The residue that stands out on this target is a tryptophan in a loop leading into a strand, in a patch rich in arginines. The target is type II secretion system protein I from Serratia marcescens, and the binder is an antibody Fv with a heavy and a light chain. Every structure and every binding outcome below comes from computation, not the bench, and any of them could be mistaken.

Target: MRSLSAIEAKTVALWVADNQLTLLQLDPRPPTLAWHSGTTVMAGETWHWRYRGRETSDAGMRAIAIEVRRDPQDRNALVEMLTYRALP

Starting design: VH: EVQLQQSGVELVRAGSSVKMSCKASGYTFTSYDMNWVKQRPGQGLEWIGYNIVRTGEATYNEKFKGKTTLTVDKSSNTAYMQLRSLTSEDSAVYFCARFEFESPRVYLEYWGQGTTLTVSS VL: DIQMTQIPSSLSASLGDRVSISCRASQDVGGDLNWYQQKPDGTIKLLIYFTDDLESGVPSRFSGSGSGTDYSLTISNLEQEDIATYFCQQIYRHPFTFGGGTKLEIK

Computed backbone of the complex, before any changes:
Amino acid sequence: MRSLSAIEAKTVALWVADNQLTLLQLDPRPPTLAWHSGTTVMAGETWHWRYRGRETSDAGMRAIAIEVRRDPQDRNALVEMLTYRALP
Amino acid sequence: EVQLQQSGVELVRAGSSVKMSCKASGYTFTSYDMNWVKQRPGQGLEWIGYNIVRTGEATYNEKFKGKTTLTVDKSSNTAYMQLRSLTSEDSAVYFCARFEFESPRVYLEYWGQGTTLTVSS
Amino acid sequence: DIQMTQIPSSLSASLGDRVSISCRASQDVGGDLNWYQQKPDGTIKLLIYFTDDLESGVPSRFSGSGSGTDYSLTISNLEQEDIATYFCQQIYRHPFTFGGGTKLEIK
């Protein structure tokens, strides 16, 4: 078992985040305004993600913010991403 | 163990301001939002708003926007709520609370013990 | 704002009873609905989140159900410790709003 380099780790974390955002776009229920946490095993490691909905100026749209960490205790996420989805 | 320790009972005169505190321990303070809730005697609960602790950004229930200021001090792990231009309608118990969902089936929510505010004329 | 109407406002029941509390939202809240217990000493505790998920350490005699605008909390096999006021809350949109509460007494 080898450690991922900093570049490799960020690349895998981006894949984890992108995968979660894709699942959230497909879910008929929009994300809540609270943080939702979970884990994904990828490239031999456990990655800790969390996401939340955020209100926008358009009541028909909700932003989705996601963070991915290697260690859930880290203050800073390795990856942060933002996207948008329509509310039903 | 997560604890939210709130400041003590406040008795203040109408027209003045008060600032109450909520000190967090047992978790990474900057990772979670801090919410505030008002409870008047014989009435339900009202959500006041919250801080995103990491950035200090506050979001307010419109009803409280001119009444309250929500701030955080990251160095002391303490959230603050200031109420201004106090009236008898501000007499209530005020709670701080931390909300989070931890997947797949764990919801982490902790409440402070409440701060009782009494506004006298 | 989303109005949360909670029925009944008070309830008296016997030990071992099964009771249900209703919470209706003025618009669809997508299952983003929590239930809280406030003990007589004033402390507040989350019981149920996302309509029907039990918070850690909450006895299985508590359950939640519902969808859209209509939700309920059911307490089976009432125990003395269940004397409390119960609140629903929607977390679908700001401002997060609560029901008016249901005061439960054991006779």

Numbering runs sequentially along each chain. The starting design is the first running best.

## Variant 1: heavy I52->N/R54->Y

For the binder carrying heavy I52->N/R54->Y, association with the target is predicted to be strongly disfavored relative to the running best. Both residues sit in CDR-H2. Before the change, heavy I52 only grazes target R52 and R54, while heavy R54 forms a salt bridge with target E67. The variant has no trustworthy modelled placement, so its new contacts can't be read. A likely factor is that tyrosine has no positive charge to offer E67.

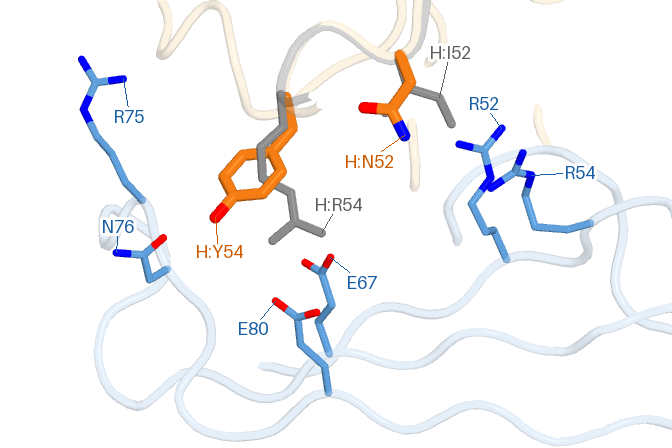
Heavy I52->N and R54->Y laid onto the earlier design's pose, old side chains gray, new ones orange, and target residues including R52, R54 and E67 blue. These views use one predicted model apiece and draw its polar contacts as dashes; the text goes by what most predictions agree on, which may be fewer bonds.

## Variant 2: heavy R105->D, light Y92->F

The heavy R105->D, light Y92->F variant is set against the running best, and its predicted binding is superior. Heavy 105, in CDR-H3, has no steady target contact before or after. Light 92, in CDR-L3, keeps its backbone H-bond to target R62, and the new phenylalanine also packs on P30. Heavy E100 loses its H-bond to S37. The added nonpolar contact at P30 may help, but the two mutations aren't separated. Both carry forward.

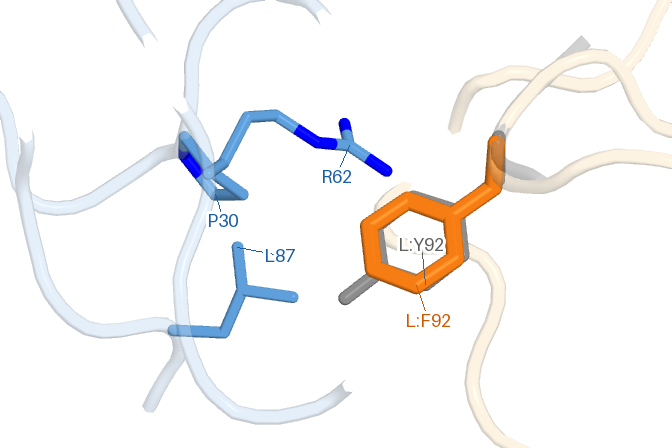
Light Y92->F beside target P30, R62 and L87.

## Variant 3: heavy R54->Y, light F92->W/H94->N

Heavy R54->Y with light F92->W/H94->N is predicted to leave the binder far less potent than the running best. Heavy R54 now lies near target R50 and R69, a like-charge neighborhood. Light F92 packs on P30 and makes a backbone H-bond to R62; light H94, also in CDR-L3, packs on L33 and E55 and makes a backbone H-bond to E55. No reliable pose emerges for the variant, so the model can't say which of these contacts survive. Asparagine is smaller than histidine and not aromatic, which may weaken the packing at L33.

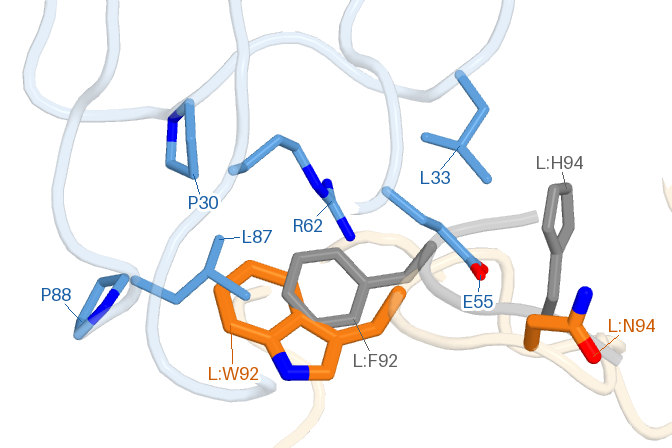
Light F92->W and H94->N near target P30, L33, E55, R62, L87 and P88.

## Variant 4: heavy D33->P/I52->D

Applied to the running best, heavy D33->P/I52->D strongly disfavors binding, according to the prediction. Heavy D33, in CDR-H1, forms a salt bridge with target R52; heavy I52 has only slight contact with R52 and R54. The model is unsure where the variant sits. Proline can't supply the negative charge that D33 offers R52, a plausible reason for the loss, though the new aspartate at 52 is part of the same variant.

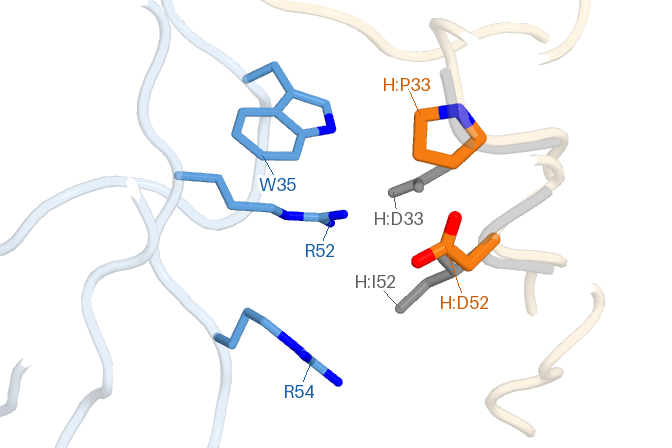
Heavy D33->P and I52->D laid onto the earlier design's pose, with target W35, R52 and R54.

## Variant 5: heavy I52->D, light G30->Y/H94->Y

The verdict on heavy I52->D with light G30->Y/H94->Y is improved binding, as predicted. Heavy D52 now forms a salt bridge with target R54. Light 30, in CDR-L1, goes from no steady contact to packing on P30 and P88, plus a backbone H-bond to R29. Light Y94 keeps the contacts histidine had with L33 and E55. Elsewhere, heavy E102 gains an H-bond to H36 while heavy F101 stops packing on it. An acid facing an arginine and a tyrosine against prolines both look favorable, but the gain belongs to the trio. All three carry forward.

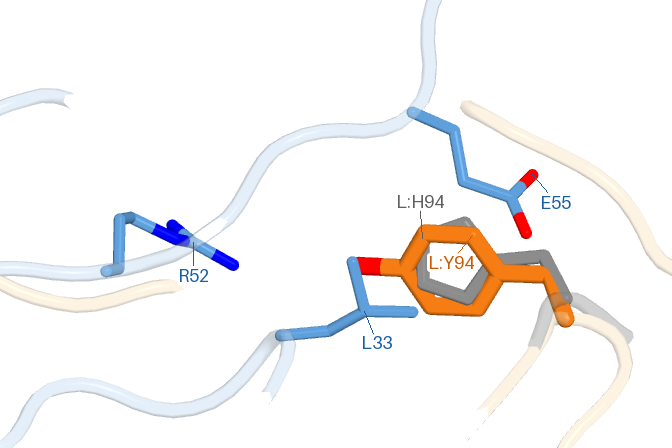
Light H94->Y with target L33, R52 and E55.

## Variant 6: heavy F101->S/E102->D

For the binder carrying heavy F101->S/E102->D, association with the target is predicted to be disfavored relative to the running best. Both are CDR-H3 positions. Heavy F101 packs on A34 and shares backbone H-bonds with W35; serine is left with only light contact at W35 and S37. Heavy E102 has an H-bond to H36 and backbone H-bonds with S37, and the shorter aspartate merely brushes S37. Heavy R54 regains its salt bridge with E67, evidently without compensating. Losing the large aromatic side chain is a likely contributor.

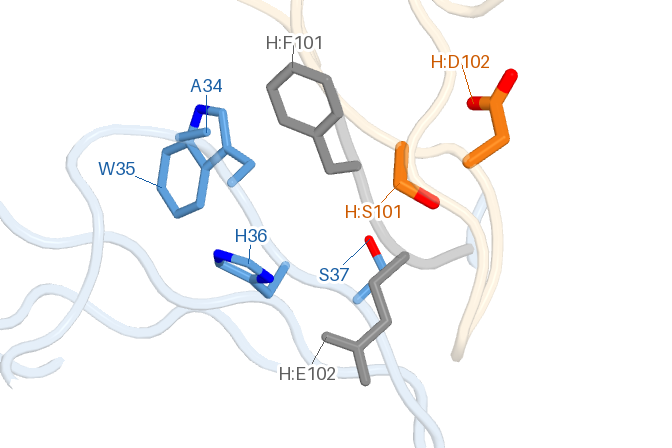
Heavy F101->S and E102->D near target A34, W35, H36 and S37.

## Variant 7: light D32->L/Y94->H

The light D32->L/Y94->H variant is set against the running best, and its predicted binding is superior. In CDR-L1, light D32 has a salt bridge with R29 and contacts T32; leucine gives these up and packs on R29 instead. Light H94, back to the starting residue, still packs on L33 and keeps its backbone H-bond to E55, but no longer packs on E55. Meanwhile, heavy Y50 and D52 both engage target R52, the latter by a salt bridge. Those new R52 contacts may outweigh the lost one at R29. Both mutations carry forward.

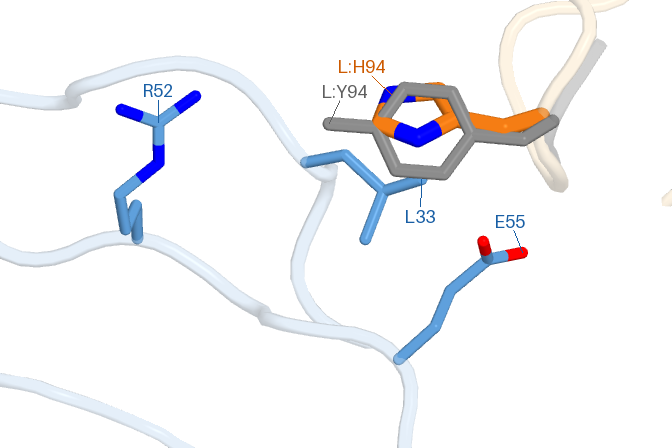
Light Y94->H with target L33, R52 and E55.

## Variant 8: heavy D33->S/F101->V

Heavy D33->S/F101->V is predicted to make the binder far less potent than the running best. Heavy D33 has an H-bond to W35 and a salt bridge with R52; serine holds no steady contact. Heavy V101 still packs on H36 but loses the backbone H-bonds with S37. Heavy D52 shifts its salt bridge from R52 to R50 and picks up an H-bond to W35. With D33 gone and D52 turned elsewhere, R52 appears to lose its acidic partners, which probably hurts.

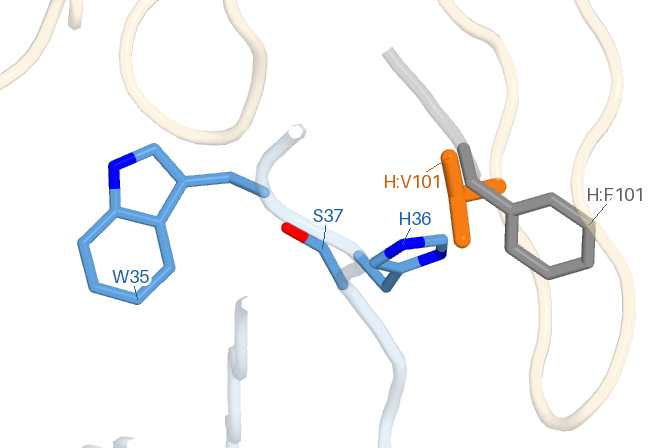
Heavy F101->V beside target W35, H36 and S37.

## Variant 9: heavy T28->Q, light R93->W

Applied to the running best, heavy T28->Q with light R93->W is predicted to disfavor binding. In CDR-H1, heavy T28 has an H-bond to Q73, while glutamine packs on P72 instead. In CDR-L3, light R93 has an H-bond to the backbone of A59; tryptophan trades it for packing on E55, A59 and R62 and an H-bond to E55. On paper that is more contact, so the listed interactions don't explain the drop.

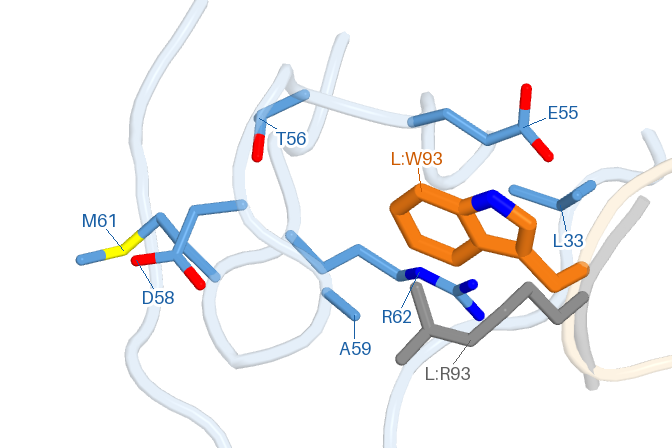
Light R93->W among target residues including E55, A59 and R62.

## Variant 10: heavy S31->T, light F96->L

The verdict on heavy S31->T with light F96->L is improved binding, again a prediction. Heavy T31, in CDR-H1, keeps the backbone H-bond to R50 that serine had. Light F96, in CDR-L3, packs on L33, and leucine has no steady contact there. Light L32 now packs on T32 as well, but that is small, and the contacts don't really account for the gain. Both mutations carry forward.

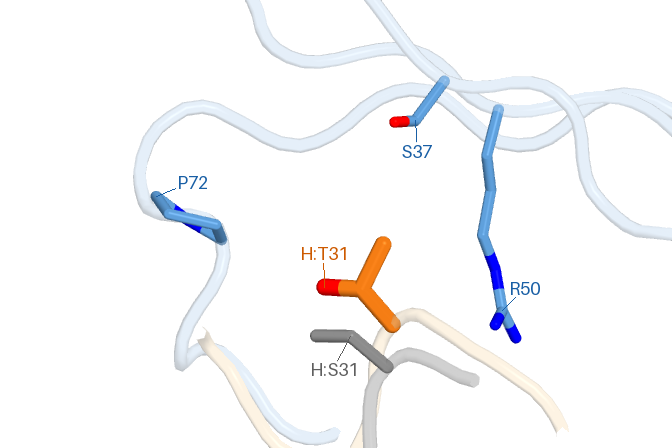
Heavy S31->T with target S37, R50 and P72.

## Variant 11: heavy F101->I, light Y30->R

For the binder carrying heavy F101->I with light Y30->R, association with the target is predicted to be on par with the running best. Heavy I101 still packs on H36, adds T32, and keeps backbone H-bonds with S37 but not W35. Light R30 still packs on P30 and P88 and adds an H-bond to the backbone of P88. Isoleucine is bulky and nonpolar, which may be enough here, though a partner mutation could mask a small cost. Neither carries forward.

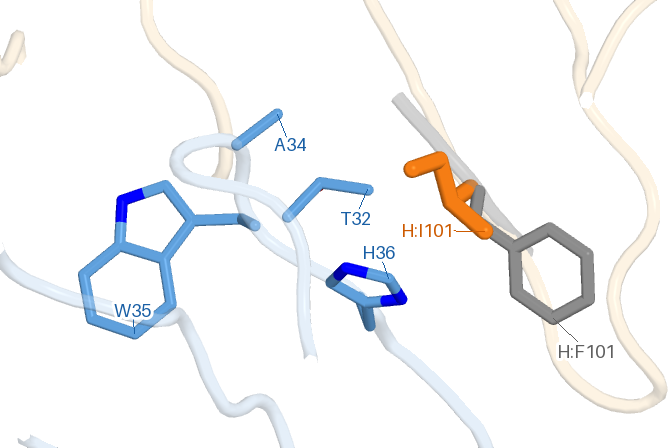
Heavy F101->I near target T32, A34, W35 and H36.

## Variant 12: heavy E102->I, light L32->K

The heavy E102->I, light L32->K variant is set against the running best, and its predicted binding is far inferior. Heavy 102 has only marginal contact with S37 either way. Light L32 packs on R29 and T32; lysine keeps T32 but not R29, and light F50 also stops packing on R29. A positive lysine close to R29 is probably unwelcome, though the loss of the acid at heavy 102 can't be ruled out.

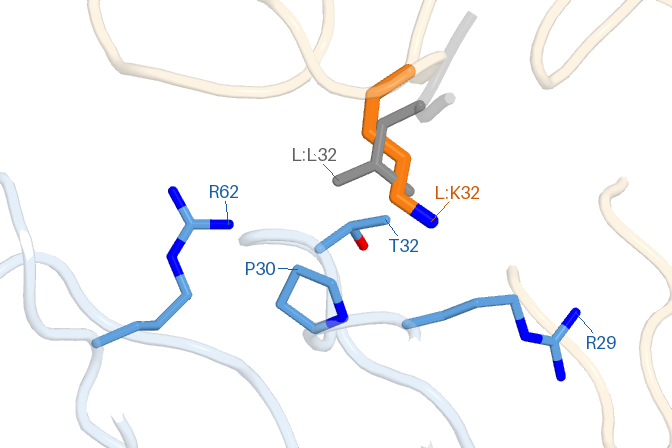
Light L32->K with target R29, P30, T32 and R62.

## Variant 13: heavy D52->G, light F50->L/H94->K

Heavy D52->G with light F50->L/H94->K is predicted to leave the binder less potent than the running best. Glycine drops the salt bridge with target R52. Light L50, in CDR-L2, still packs on R29 but no longer on T32, although it gains a backbone H-bond to R29. Light K94 adds contacts with E55 while still packing on L33. The missing acid opposite R52 is a reasonable suspect, not a proven one.

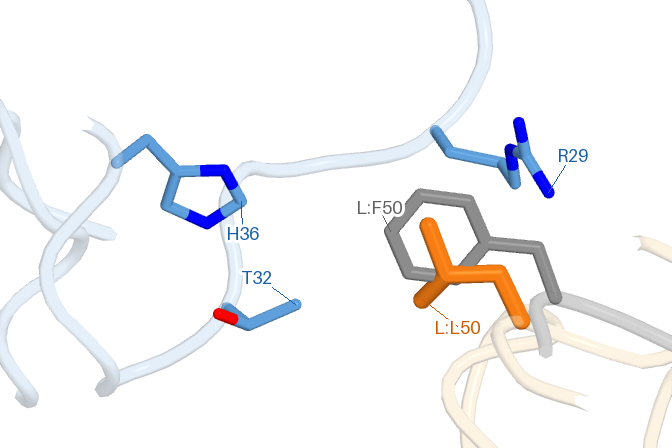
Light F50->L near target R29, T32 and H36.

## Variant 14: heavy D33->Y/R54->F

Applied to the running best, heavy D33->Y/R54->F is predicted to disfavor binding by a wide margin. Heavy Y33 packs on A34 and W35 and keeps an H-bond to W35, but the salt bridge with R52 goes. Heavy R54 packs on R50 and R69 and has an H-bond to the backbone of D74; phenylalanine packs only on R75. Aromatic bulk apparently doesn't replace the lost charge and polarity.

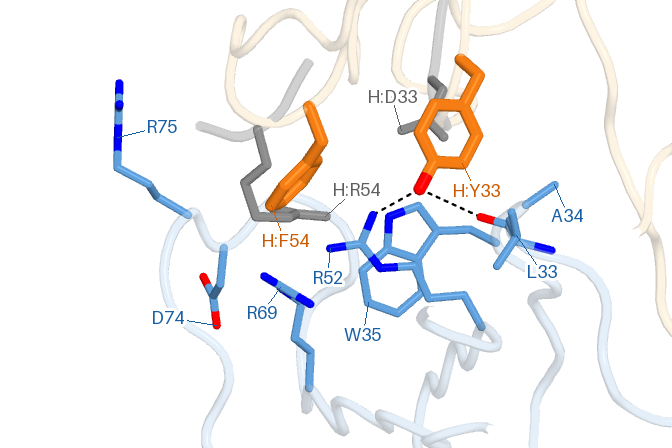
Heavy D33->Y and R54->F among target residues including W35, R52, R69, D74 and R75.

## Variant 15: heavy R54->Y, light Y30->F/I91->Y

The verdict on heavy R54->Y with light Y30->F/I91->Y is reduced binding, by prediction. Heavy Y54 gives up the R50, R69 and D74 contacts for a faint one at R75. Light F30 packs on P30 and P88 just as tyrosine does, and light Y91, in CDR-L3, gains packing on T32. The clearest loss is therefore at heavy 54, where tyrosine is less polar and uncharged.

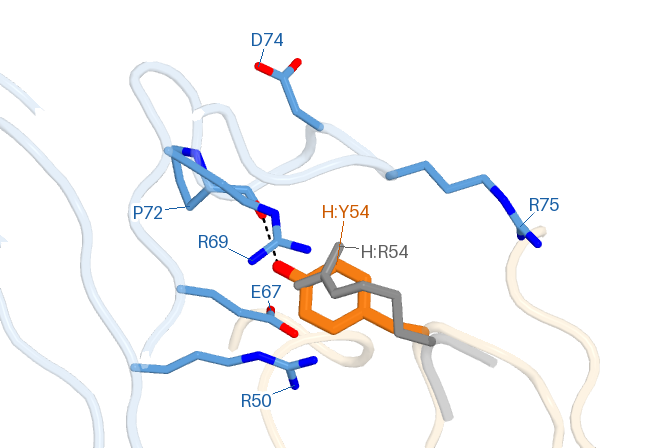
Heavy R54->Y with target R50, E67, R69, P72, D74 and R75.

## Variant 16: heavy T30->E/T31->I, light H94->M

For the binder carrying heavy T30->E/T31->I with light H94->M, association with the target is predicted to be disfavored relative to the running best. Heavy E30, in CDR-H1, swaps a backbone H-bond to R50 for a salt bridge with R75. Heavy I31 keeps its backbone H-bond to R50 and packs there too. Light M94 still packs on L33 and adds E55. The contacts look richer, so they don't explain the result.

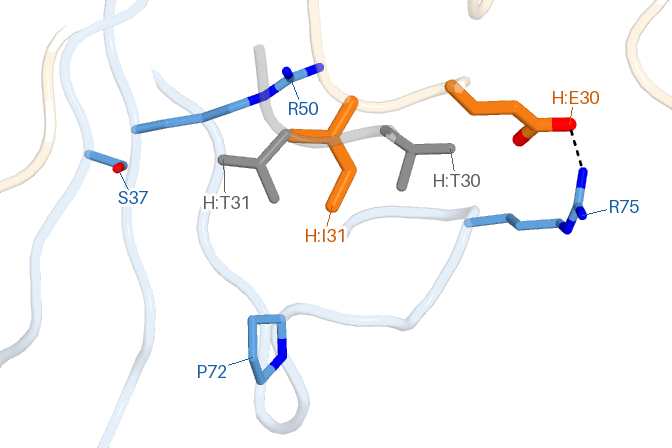
Heavy T30->E and T31->I near target S37, R50, P72 and R75.

## The overall best

The best design is the one that adds heavy S31->T and light F96->L to the earlier gains. It is predicted to bind far better than the start, with a moderately confident interface.

Final design: VH: EVQLQQSGVELVRAGSSVKMSCKASGYTFTTYDMNWVKQRPGQGLEWIGYNDVRTGEATYNEKFKGKTTLTVDKSSNTAYMQLRSLTSEDSAVYFCARFEFESPDVYLEYWGQGTTLTVSS VL: DIQMTQIPSSLSASLGDRVSISCRASQDVYGLLNWYQQKPDGTIKLLIYFTDDLESGVPSRFSGSGSGTDYSLTISNLEQEDIATYFCQQIFRHPLTFGGGTKLEIK

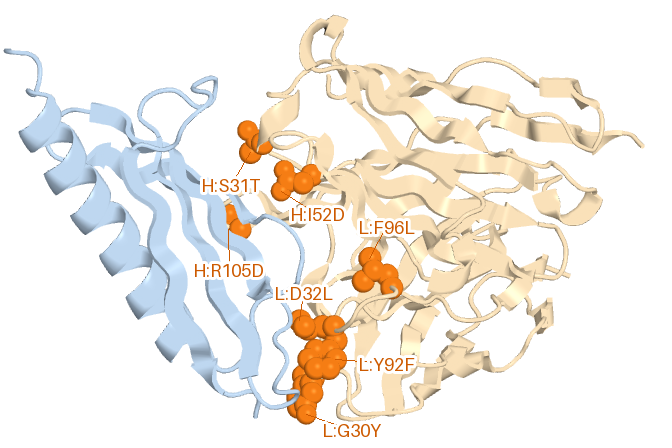
The whole final complex, target pale blue and binder pale orange, with side chains that differ from the start as orange spheres.

## What this target wants

The predictions favor acids facing the arginines. Heavy D33 pairs with target R52, and proline, serine and tyrosine there all came in losing variants, always with a partner mutation. Heavy D52 also suits R52, though it was never tested alone. Keep heavy R54 despite its arginine neighbors: every tyrosine or phenylalanine variant there fared worse, again in company.

At heavy 101, favor a large nonpolar side chain. Phenylalanine serves and isoleucine looks tolerable, while serine and valine sat in losing pairs. Keep heavy E102, since neither aspartate nor isoleucine appeared in a winner.

On the light chain, an aromatic at 30 suits P30 and P88, and arginine may do as well. Leucine at 32 and phenylalanine at 50 and 92 cover R29, T32, R62 and L87; avoid lysine at 32. Histidine at 94 is the safest choice, with tyrosine also workable. Above all, don't count contacts alone: light R93->W and the heavy T30->E trio gained some and were still predicted to bind worse.